The site posed a mixed chemical problem. Most of the target surface facing the binder was greasy, built from isoleucine, leucine, phenylalanine, proline and cysteine side chains, and such a surface rewards nonpolar groups that fill it closely. Scattered among them were a few charged residues, acidic and basic, which a purely greasy binder would leave without partners. The target was the PTS sugar transporter subunit IIA from Rhizobium fredii, part of a bacterial system that couples sugar uptake to phosphorylation. The binder was a nanobody, a single antibody domain that makes contact mainly through three loops, CDR1, CDR2 and CDR3. Structures and outcomes alike were computed with a structural model; they are plausible, but nobody has checked them by experiment.

Target sequence: MNISDILTQEHVVIDLGAASKGQLLHRFAKSASRSLGIDEGEIFRALSNREKLGSTGIGEGIAIPHAHLRGIAAPFFLFVRLKKPIDFESIDDIPVDIVCFLLTPTEGTATH

Starting nanobody sequence: EVQLVESGGGLVQAGGSLRLSCVASGITYGLFAMAWYRQPPGNERDWVATIIIGFTRYADSVKGRFTVSRDNAKNTLYLQMNSLEPEDTATYYCWDYINQIWGQGTLVTVSS

Residues are numbered sequentially along each chain, not by an antibody scheme. In the starting model, the binder's Phe32 (CDR1) lay against the target's Pro75 and Leu102. From CDR2, Ile52 covered Ile64 and Cys100, Ile53 covered Phe77 and Cys100, Phe55 met Ile62 and Phe79, and Arg57 packed on Ile62 while hydrogen-bonding to the backbone of Glu60. From CDR3, Tyr97 sat on Ile58 and Ile64, and Ile98 on His66 and Leu102. This design was the first incumbent; each mutant below was built on the incumbent of the moment and compared with it.

The first mutant carried I53L, in CDR2, where Ile53 had packed against the target's Phe77 and Cys100. The substitution was predicted to destabilize the complex, and the incumbent stayed. Leu53 kept both contacts and added Phe79, but the whole pose shifted: the binder's Phe32 moved off Pro75 and onto Cys100, while Ile52 picked up Ile62. The contacts alone do not account for the loss; the shift may have cost more than the extra packing returned.

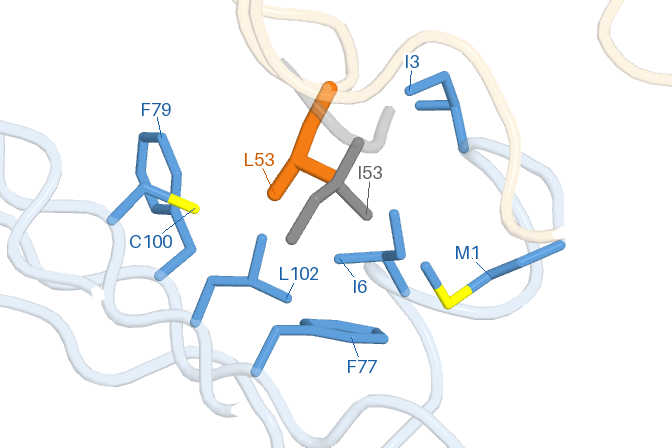
Close-up of I53L, with the old side chain in gray, the new one in orange and the target's Met1, Ile3, Ile6, Phe77, Phe79, Cys100 and Leu102 in blue. In every panel, a dashed line is a polar contact in that particular model; the description keeps to bonds found in a majority of the models.

Next came F32V + I53L + G54V. In the incumbent, Phe32 covered the target's Pro75 and Leu102, Ile53 covered Phe77 and Cys100, and Gly54 only grazed Ile3. The trio was predicted to destabilize the complex and was dropped. The model did not settle on a reliable placement, so no new contacts can be read. I53L had already been unfavorable by itself, and the smaller Val32 may have covered less of the greasy surface, but the shares cannot be separated.

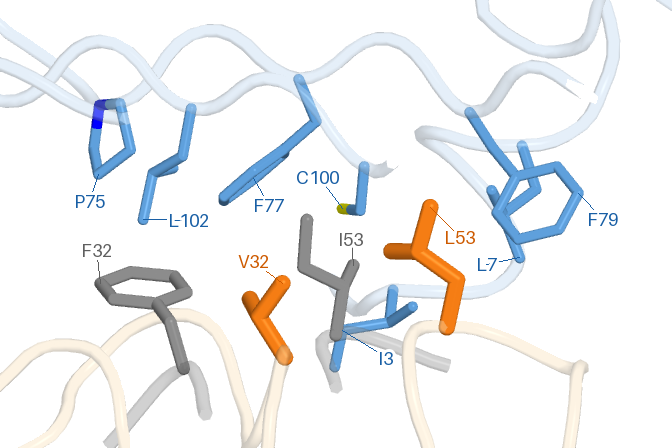
Close-up of F32V and I53L beside the target's Ile3, Leu7, Pro75, Phe77, Phe79, Cys100 and Leu102.

I52S changed a CDR2 residue that had packed on the target's Ile64 and Cys100. The mutant was predicted to destabilize the complex strongly, leaving the incumbent in place. Its binding pose could not be modelled with confidence. The probable reason is simple: serine is small and polar, and it offered little to a nonpolar pocket that isoleucine had been filling.

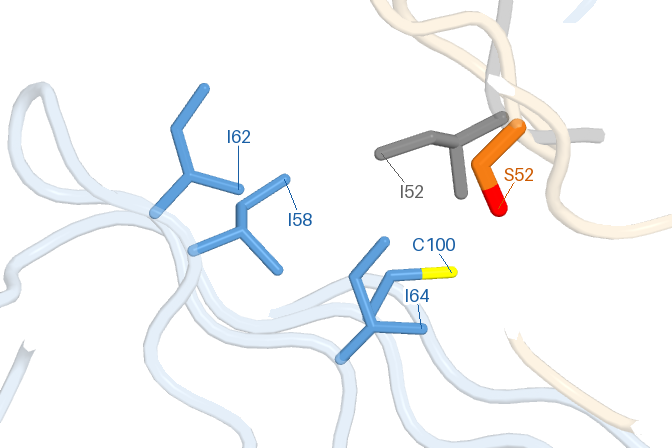
Close-up of I52S beside the target's Ile58, Ile62, Ile64 and Cys100.

The following mutant combined T28I + Y29T in CDR1 with I52A in CDR2. Thr28 had no lasting contact with the target, Tyr29 just brushed Pro75, and Ile52 packed on Ile64 and Cys100. Together the substitutions were predicted to be strongly destabilizing, and none was kept. Again no dependable pose emerged. Alanine is nonpolar but much smaller than isoleucine, so lost packing at position 52 is a reasonable suspicion, though the two CDR1 substitutions could also have contributed.

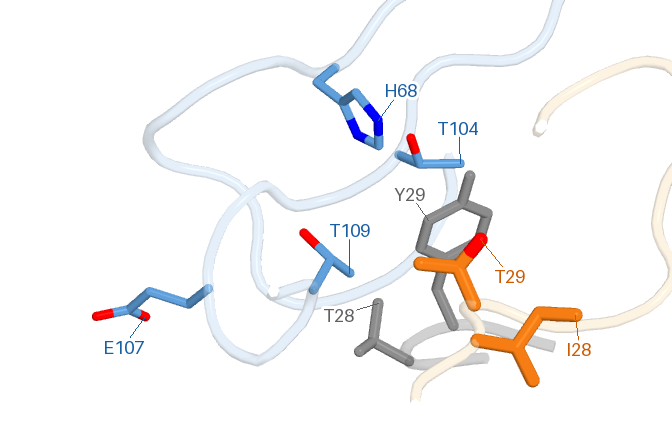
Close-up of T28I and Y29T beside the target's His68, Thr104, Glu107 and Thr109.

I52V + I53L + Q100E altered two CDR2 residues and one in CDR3. Ile52 had covered the target's Ile64 and Cys100, Ile53 had covered Phe77 and Cys100, and Gln100 had made no steady contact. This mutant was predicted to stabilize the complex and became the incumbent. Glu100 formed a salt bridge with the target's Arg50. Val52 kept its contacts and added Ile62, and Leu53 now reached Ile3 and Phe79 as well. Elsewhere, the binder's Tyr29 gained Leu102 and Ala33 gained Ile64, while Phe32 lost Pro75. The new pairing of opposite charges probably helped, but the three substitutions were not tested apart, and I53L had been unfavorable alone in the starting design.

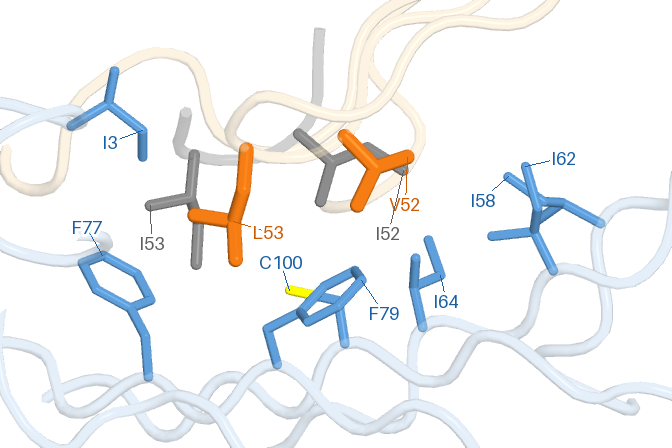
Close-up of I52V and I53L beside the target's Ile3, Ile58, Ile62, Ile64, Phe77, Phe79 and Cys100.

On that new background came L53G + R57L + E100M. Leu53 had packed on the target's Ile3, Phe77, Phe79 and Cys100; Arg57 had hydrogen-bonded to the backbone of Glu60 and packed on Glu60 and Ile62; Glu100 had held its salt bridge with Arg50. The mutant was predicted to destabilize the complex strongly and was not carried forward. The model could no longer place the binder with any certainty. The set removed a greasy side chain and two charged ones at once, which fits a large loss without showing which mattered most.

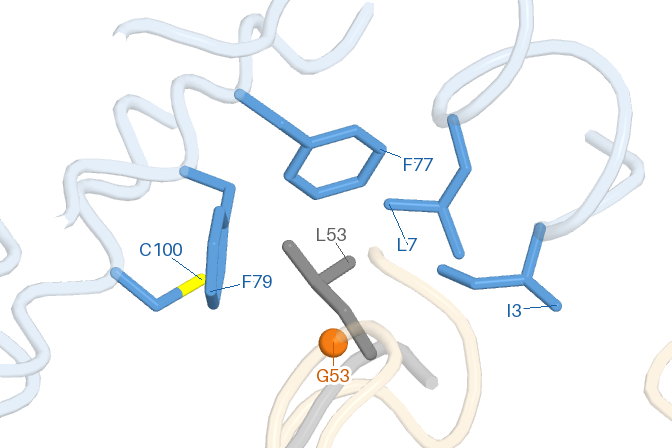
Close-up of L53G, laid onto the earlier design's pose, beside the target's Ile3, Leu7, Phe77, Phe79 and Cys100.

N99R was a single substitution in CDR3, at a residue with no steady contact to the target. It was predicted to stabilize the complex, and the mutant took over as incumbent. Arg99 packed on the target's Glu107 and formed a salt bridge with it. The binder's Thr28 also closed in on Glu107, packing on it and hydrogen-bonding to it through both backbone and side chain, although Tyr29 let go of Leu102. Here the gain belonged to one substitution, and a positive charge meeting an unpaired acid is the likely cause.

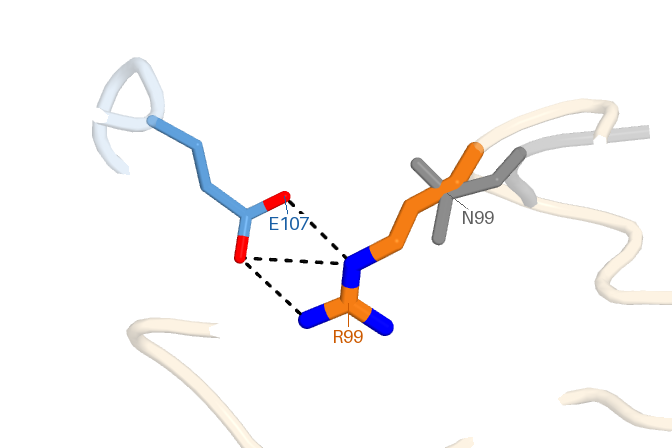
Close-up of N99R beside the target's Glu107.

Y29M tested the CDR1 tyrosine, which in the new incumbent packed on the target's Pro75, Thr104, Pro105 and Glu107. The substitution was predicted to destabilize the complex, so Tyr29 remained. Met29 held on to the two prolines but lost Thr104 and Glu107, and the neighboring Thr28 gave up all its contacts with Glu107. Methionine is greasy but has no aromatic ring, and it seemed a poorer match for this mixed surface.

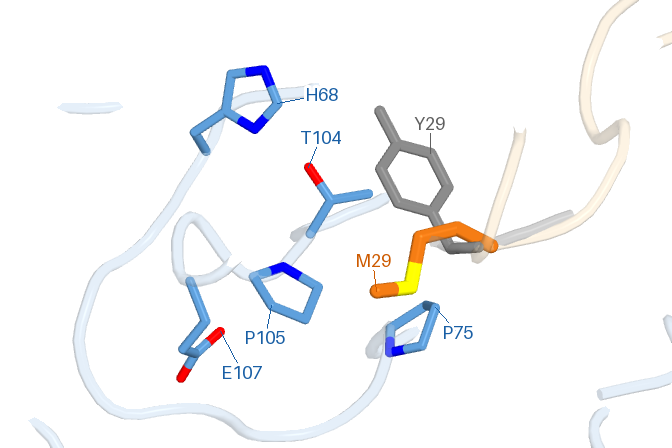
Close-up of Y29M beside the target's His68, Pro75, Thr104, Pro105 and Glu107.

G26S changed a glycine at the start of CDR1 that did no more than graze the target's Glu107. The mutant was predicted to be less stable than the incumbent, and the glycine was retained. Ser26 made no steady contact. The binder's Thr28 lost its backbone hydrogen bond to Glu107, and Arg57 lost its packing on Glu60 and Ile62. Glycine allows a backbone more freedom than serine does, so a disturbed loop is one possible explanation.

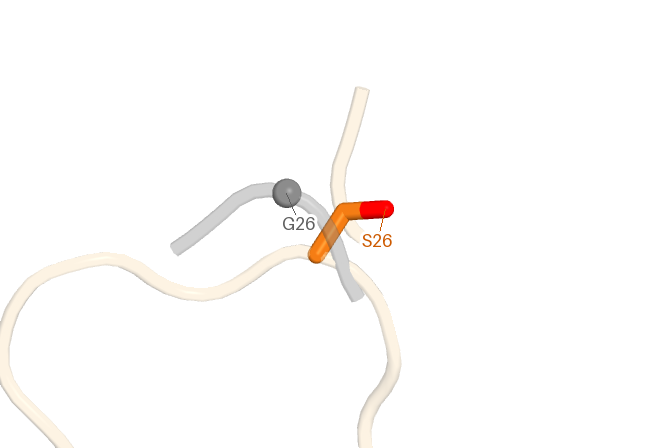
Close-up of G26S, where no target residue lies near enough to be drawn.

Y29H + L31V + L53F mixed two CDR1 substitutions with one in CDR2. Tyr29 had packed on the target's Pro75, Thr104, Pro105 and Glu107, Leu31 had touched nothing steadily, and Leu53 had packed on Phe77 and Cys100. A strong destabilization was predicted, and the incumbent was unchanged. His29 kept only Pro75, Phe53 kept only Cys100, Val31 stayed without contact, and Thr28 lost Glu107 altogether. Packing shrank at both contacting positions, so neither can be singled out.

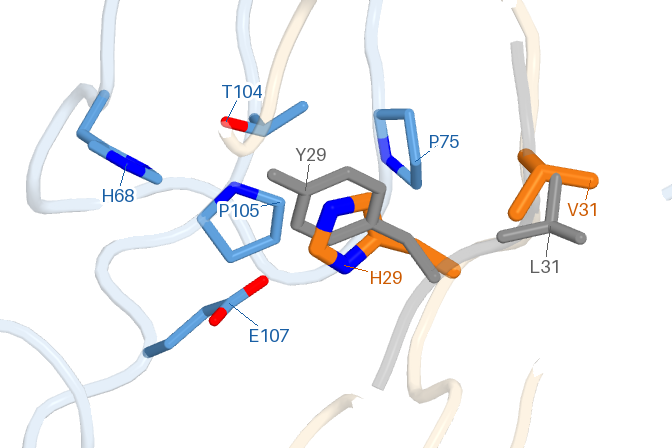
Close-up of Y29H and L31V beside the target's His68, Pro75, Thr104, Pro105 and Glu107.

R57N addressed the CDR2 arginine, which hydrogen-bonded to the backbone of the target's Glu60 and packed on Glu60 and Ile62. The mutant was predicted to destabilize the complex and was set aside. Asn57 still made a hydrogen bond to Glu60, but the packing on both residues was gone, and the binder's Leu53 gained Phe79 without making up for it. Asparagine is uncharged and much shorter than arginine, which probably explains the weaker hold.

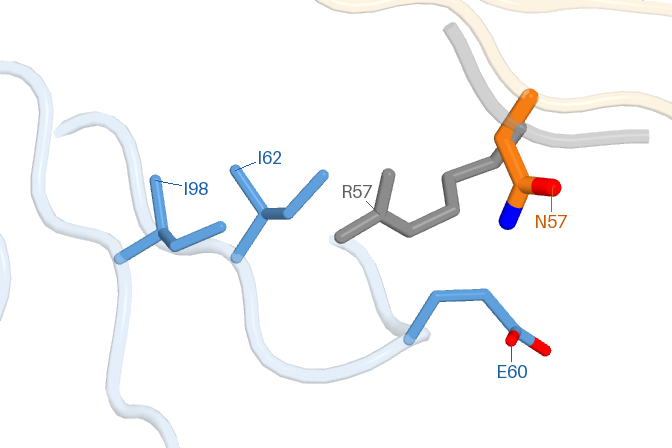
Close-up of R57N beside the target's Glu60, Ile62 and Ile98.

I98L swapped one CDR3 side chain for another of the same size and greasiness. Ile98 had packed on the target's His66 and Leu102. The complex was predicted to be destabilized, and Ile98 stayed. Leu98 touched the same two residues, while the binder's Phe32 gained Ile6 and its framework Arg70 gained Ile3. Nothing in these contacts explains the loss; perhaps the different branching fitted less well.

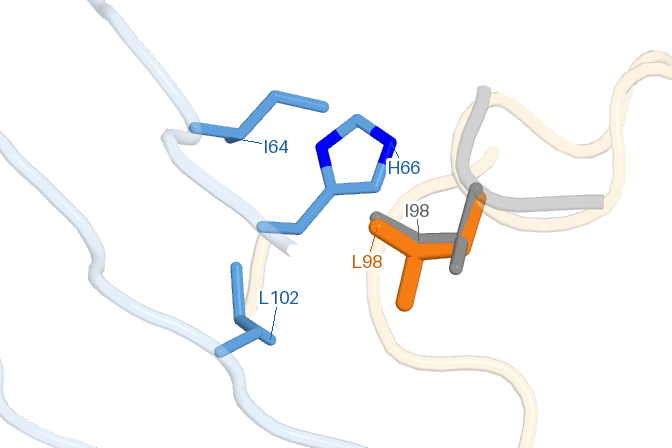
Close-up of I98L beside the target's Ile64, His66 and Leu102.

R57S returned to the CDR2 arginine and its hydrogen bond and packing at the target's Glu60 and Ile62. This substitution, too, was predicted to be destabilizing, and it was not adopted. Ser57 scarcely reached Glu60 and made no other contact. A short, neutral side chain probably could not replace a long, charged one here.

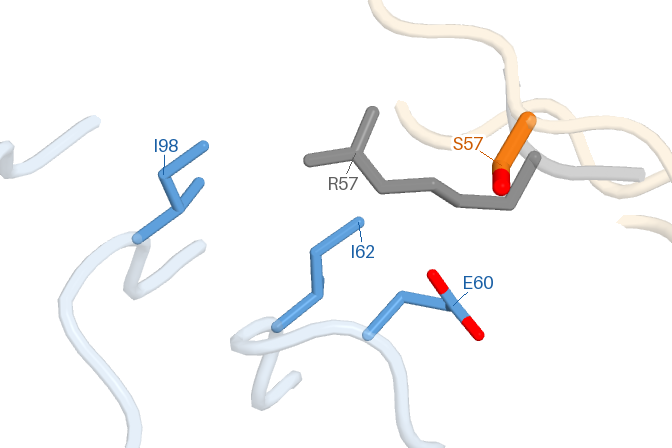
Close-up of R57S beside the target's Glu60, Ile62 and Ile98.

Y29K put a positive charge where Tyr29 had packed on the target's Pro75, Thr104, Pro105 and Glu107. The mutant was predicted to destabilize the complex strongly, so the incumbent held. No pose could be trusted. An acid nearby might seem to invite lysine, but losing the aromatic ring beside two prolines probably outweighed any attraction.

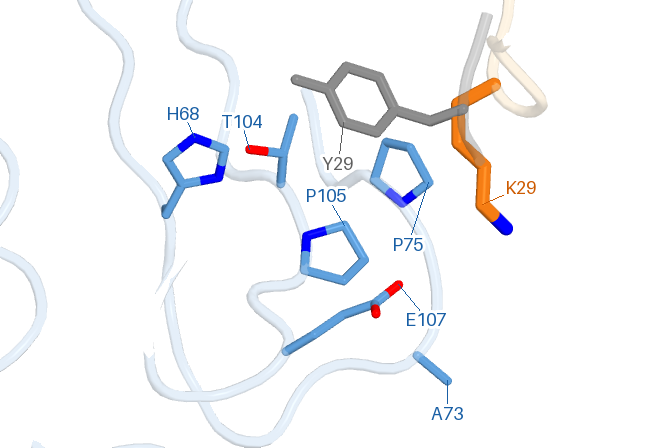
Close-up of Y29K beside the target's His68, Ala73, Pro75, Thr104, Pro105 and Glu107.

Y29R offered the other common positive side chain at the same place, again giving up tyrosine's packing on the target's Pro75, Thr104, Pro105 and Glu107. The prediction was once more a strong destabilization, and the substitution was rejected. The modelled placement was too uncertain to read contacts from. As with lysine, the missing aromatic ring is the likeliest culprit.

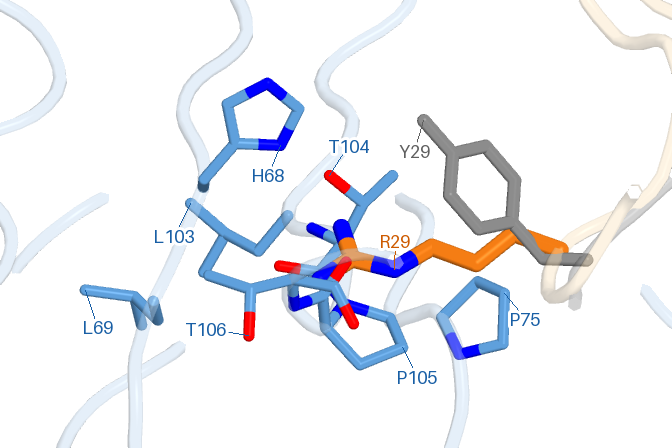
Close-up of Y29R, laid onto the earlier design's pose, beside the target's His68, Leu69, Pro75, Leu103, Thr104, Pro105 and Thr106.

L31E placed an acid in CDR1 at a residue that had no steady contact with the target. It was predicted to destabilize the complex, and Leu31 was kept. Glu31 made no steady contact either. The binder's Ile98 gained Ile64, but Thr28 lost its hydrogen bonds to and packing on Glu107. An extra negative charge in the loop that approached this acidic residue may have been unwelcome.

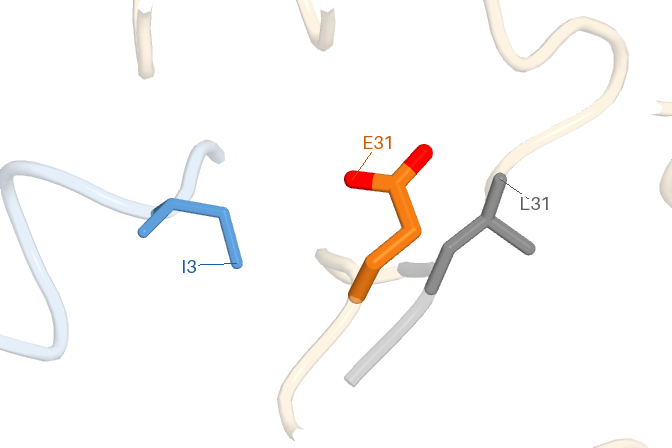
Close-up of L31E beside the target's Ile3.

R57I replaced the CDR2 arginine, with its hydrogen bond to the backbone of the target's Glu60 and its packing on Glu60 and Ile62, by a purely greasy side chain. The mutant was predicted to be strongly destabilizing, and Arg57 stayed. Ile57 preserved the packing but not the hydrogen bond, and the binder's Phe32 lost Phe77. Isoleucine can suit Ile62, but it has no polar group to offer the acidic Glu60, which probably made it a poor substitute.

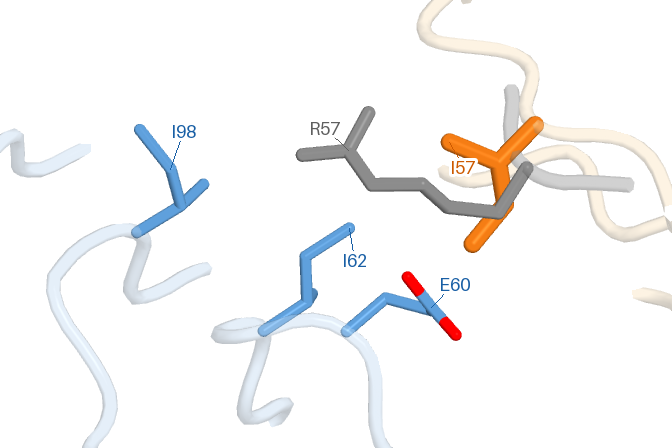
Close-up of R57I beside the target's Glu60, Ile62 and Ile98.

T28H + T50I + G54L joined one CDR1 substitution to two in CDR2. Thr28 had packed on and hydrogen-bonded to the target's Glu107, Thr50 had grazed Ile58, and Gly54 had made no steady contact. The combination was predicted to leave the stability of the complex essentially unchanged, and the incumbent was kept. His28 retained the packing and the backbone hydrogen bond, and its side chain exchanged Glu107 for the backbone of Gly108. Ile50 made only glancing contact with Ile58, Glu60 and Ile62, and Leu54 made none. The small changes in contact fit a neutral result, although opposing effects could be hidden in it.

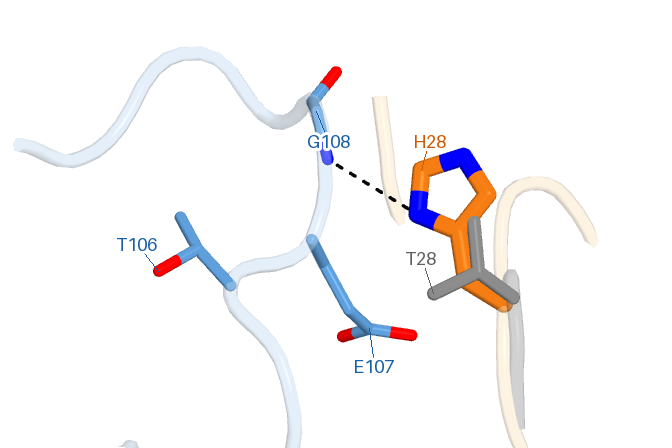
Close-up of T28H beside the target's Thr106, Glu107 and Gly108.

F32L trimmed the CDR1 phenylalanine, which by now packed on the target's Pro75, Phe77 and Leu102. The mutant was predicted to stabilize the complex and became the incumbent. Leu32 kept Pro75 and Leu102 but gave up Phe77, so the contacts do not explain the gain. A smaller side chain that stayed greasy may simply have fitted better.

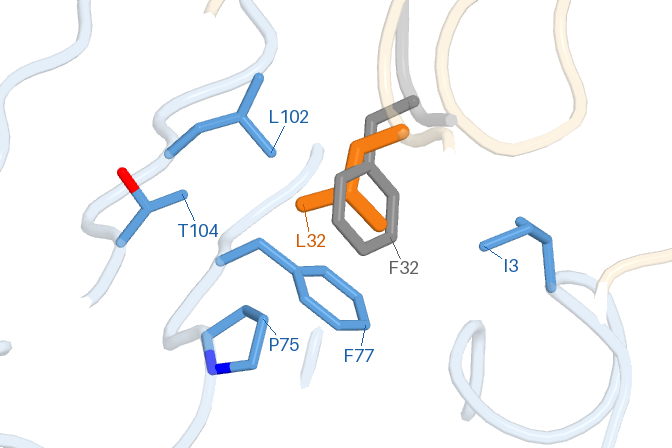
Close-up of F32L beside the target's Ile3, Pro75, Phe77, Leu102 and Thr104.

That last mutant was the best design overall. It differed from the start by F32L + I52V + I53L + N99R + Q100E and was predicted to be far more stable in complex, with moderate confidence in the modelled interface.

Final nanobody sequence: EVQLVESGGGLVQAGGSLRLSCVASGITYGLLAMAWYRQPPGNERDWVATIVLGFTRYADSVKGRFTVSRDNAKNTLYLQMNSLEPEDTATYYCWDYIREIWGQGTLVTVSS

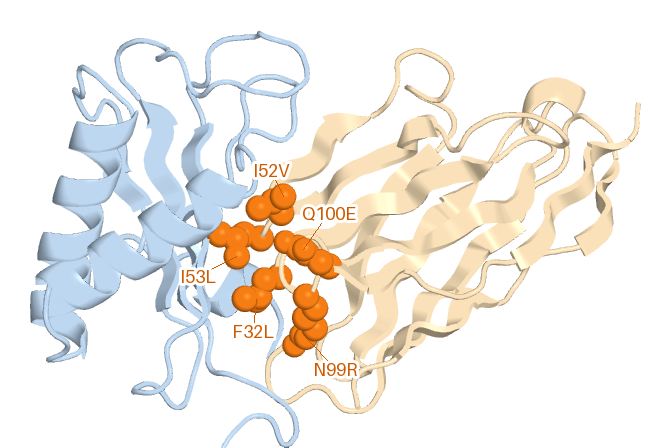
The whole final complex, with the target in pale blue, the binder in pale orange and the side chains that differ from the start as orange spheres.

What the predictions favored was a greasy core with charges placed only where the target could answer them. In the core, the binder's position 52 needed a branched nonpolar side chain to cover the target's Ile64 and Cys100: valine was part of a successful combination, serine failed badly alone, and alanine failed in a combination. Leucine served at position 53 in the final design, against Ile3, Phe77 and Cys100, but its value depended on context, since it was unfavorable alone at the start. Position 32 favored leucine over phenylalanine against Pro75 and Leu102, and position 98 favored isoleucine over leucine. Tyr97, packed on Ile58 and Ile64, was never varied.

Around that core, arginine at position 99 was the clearest charged gain, paired with the target's Glu107. Glutamate at position 100, paired with Arg50, probably helped, but it was never isolated. Position 57 favored arginine over asparagine, serine and isoleucine; in the final model it still packed on Glu60 and Ile62, though its hydrogen bond was no longer seen. Position 29 called for tyrosine against Pro75, Thr104, Pro105 and Glu107, and methionine, lysine and arginine each did worse.

The predictions advised against polar or shrunken side chains in the core, a greasy replacement for Arg57, and a positive charge in place of Tyr29. They also advised against disturbing CDR1 through Gly26 or an acid at position 31, even though neither residue made firm contact itself.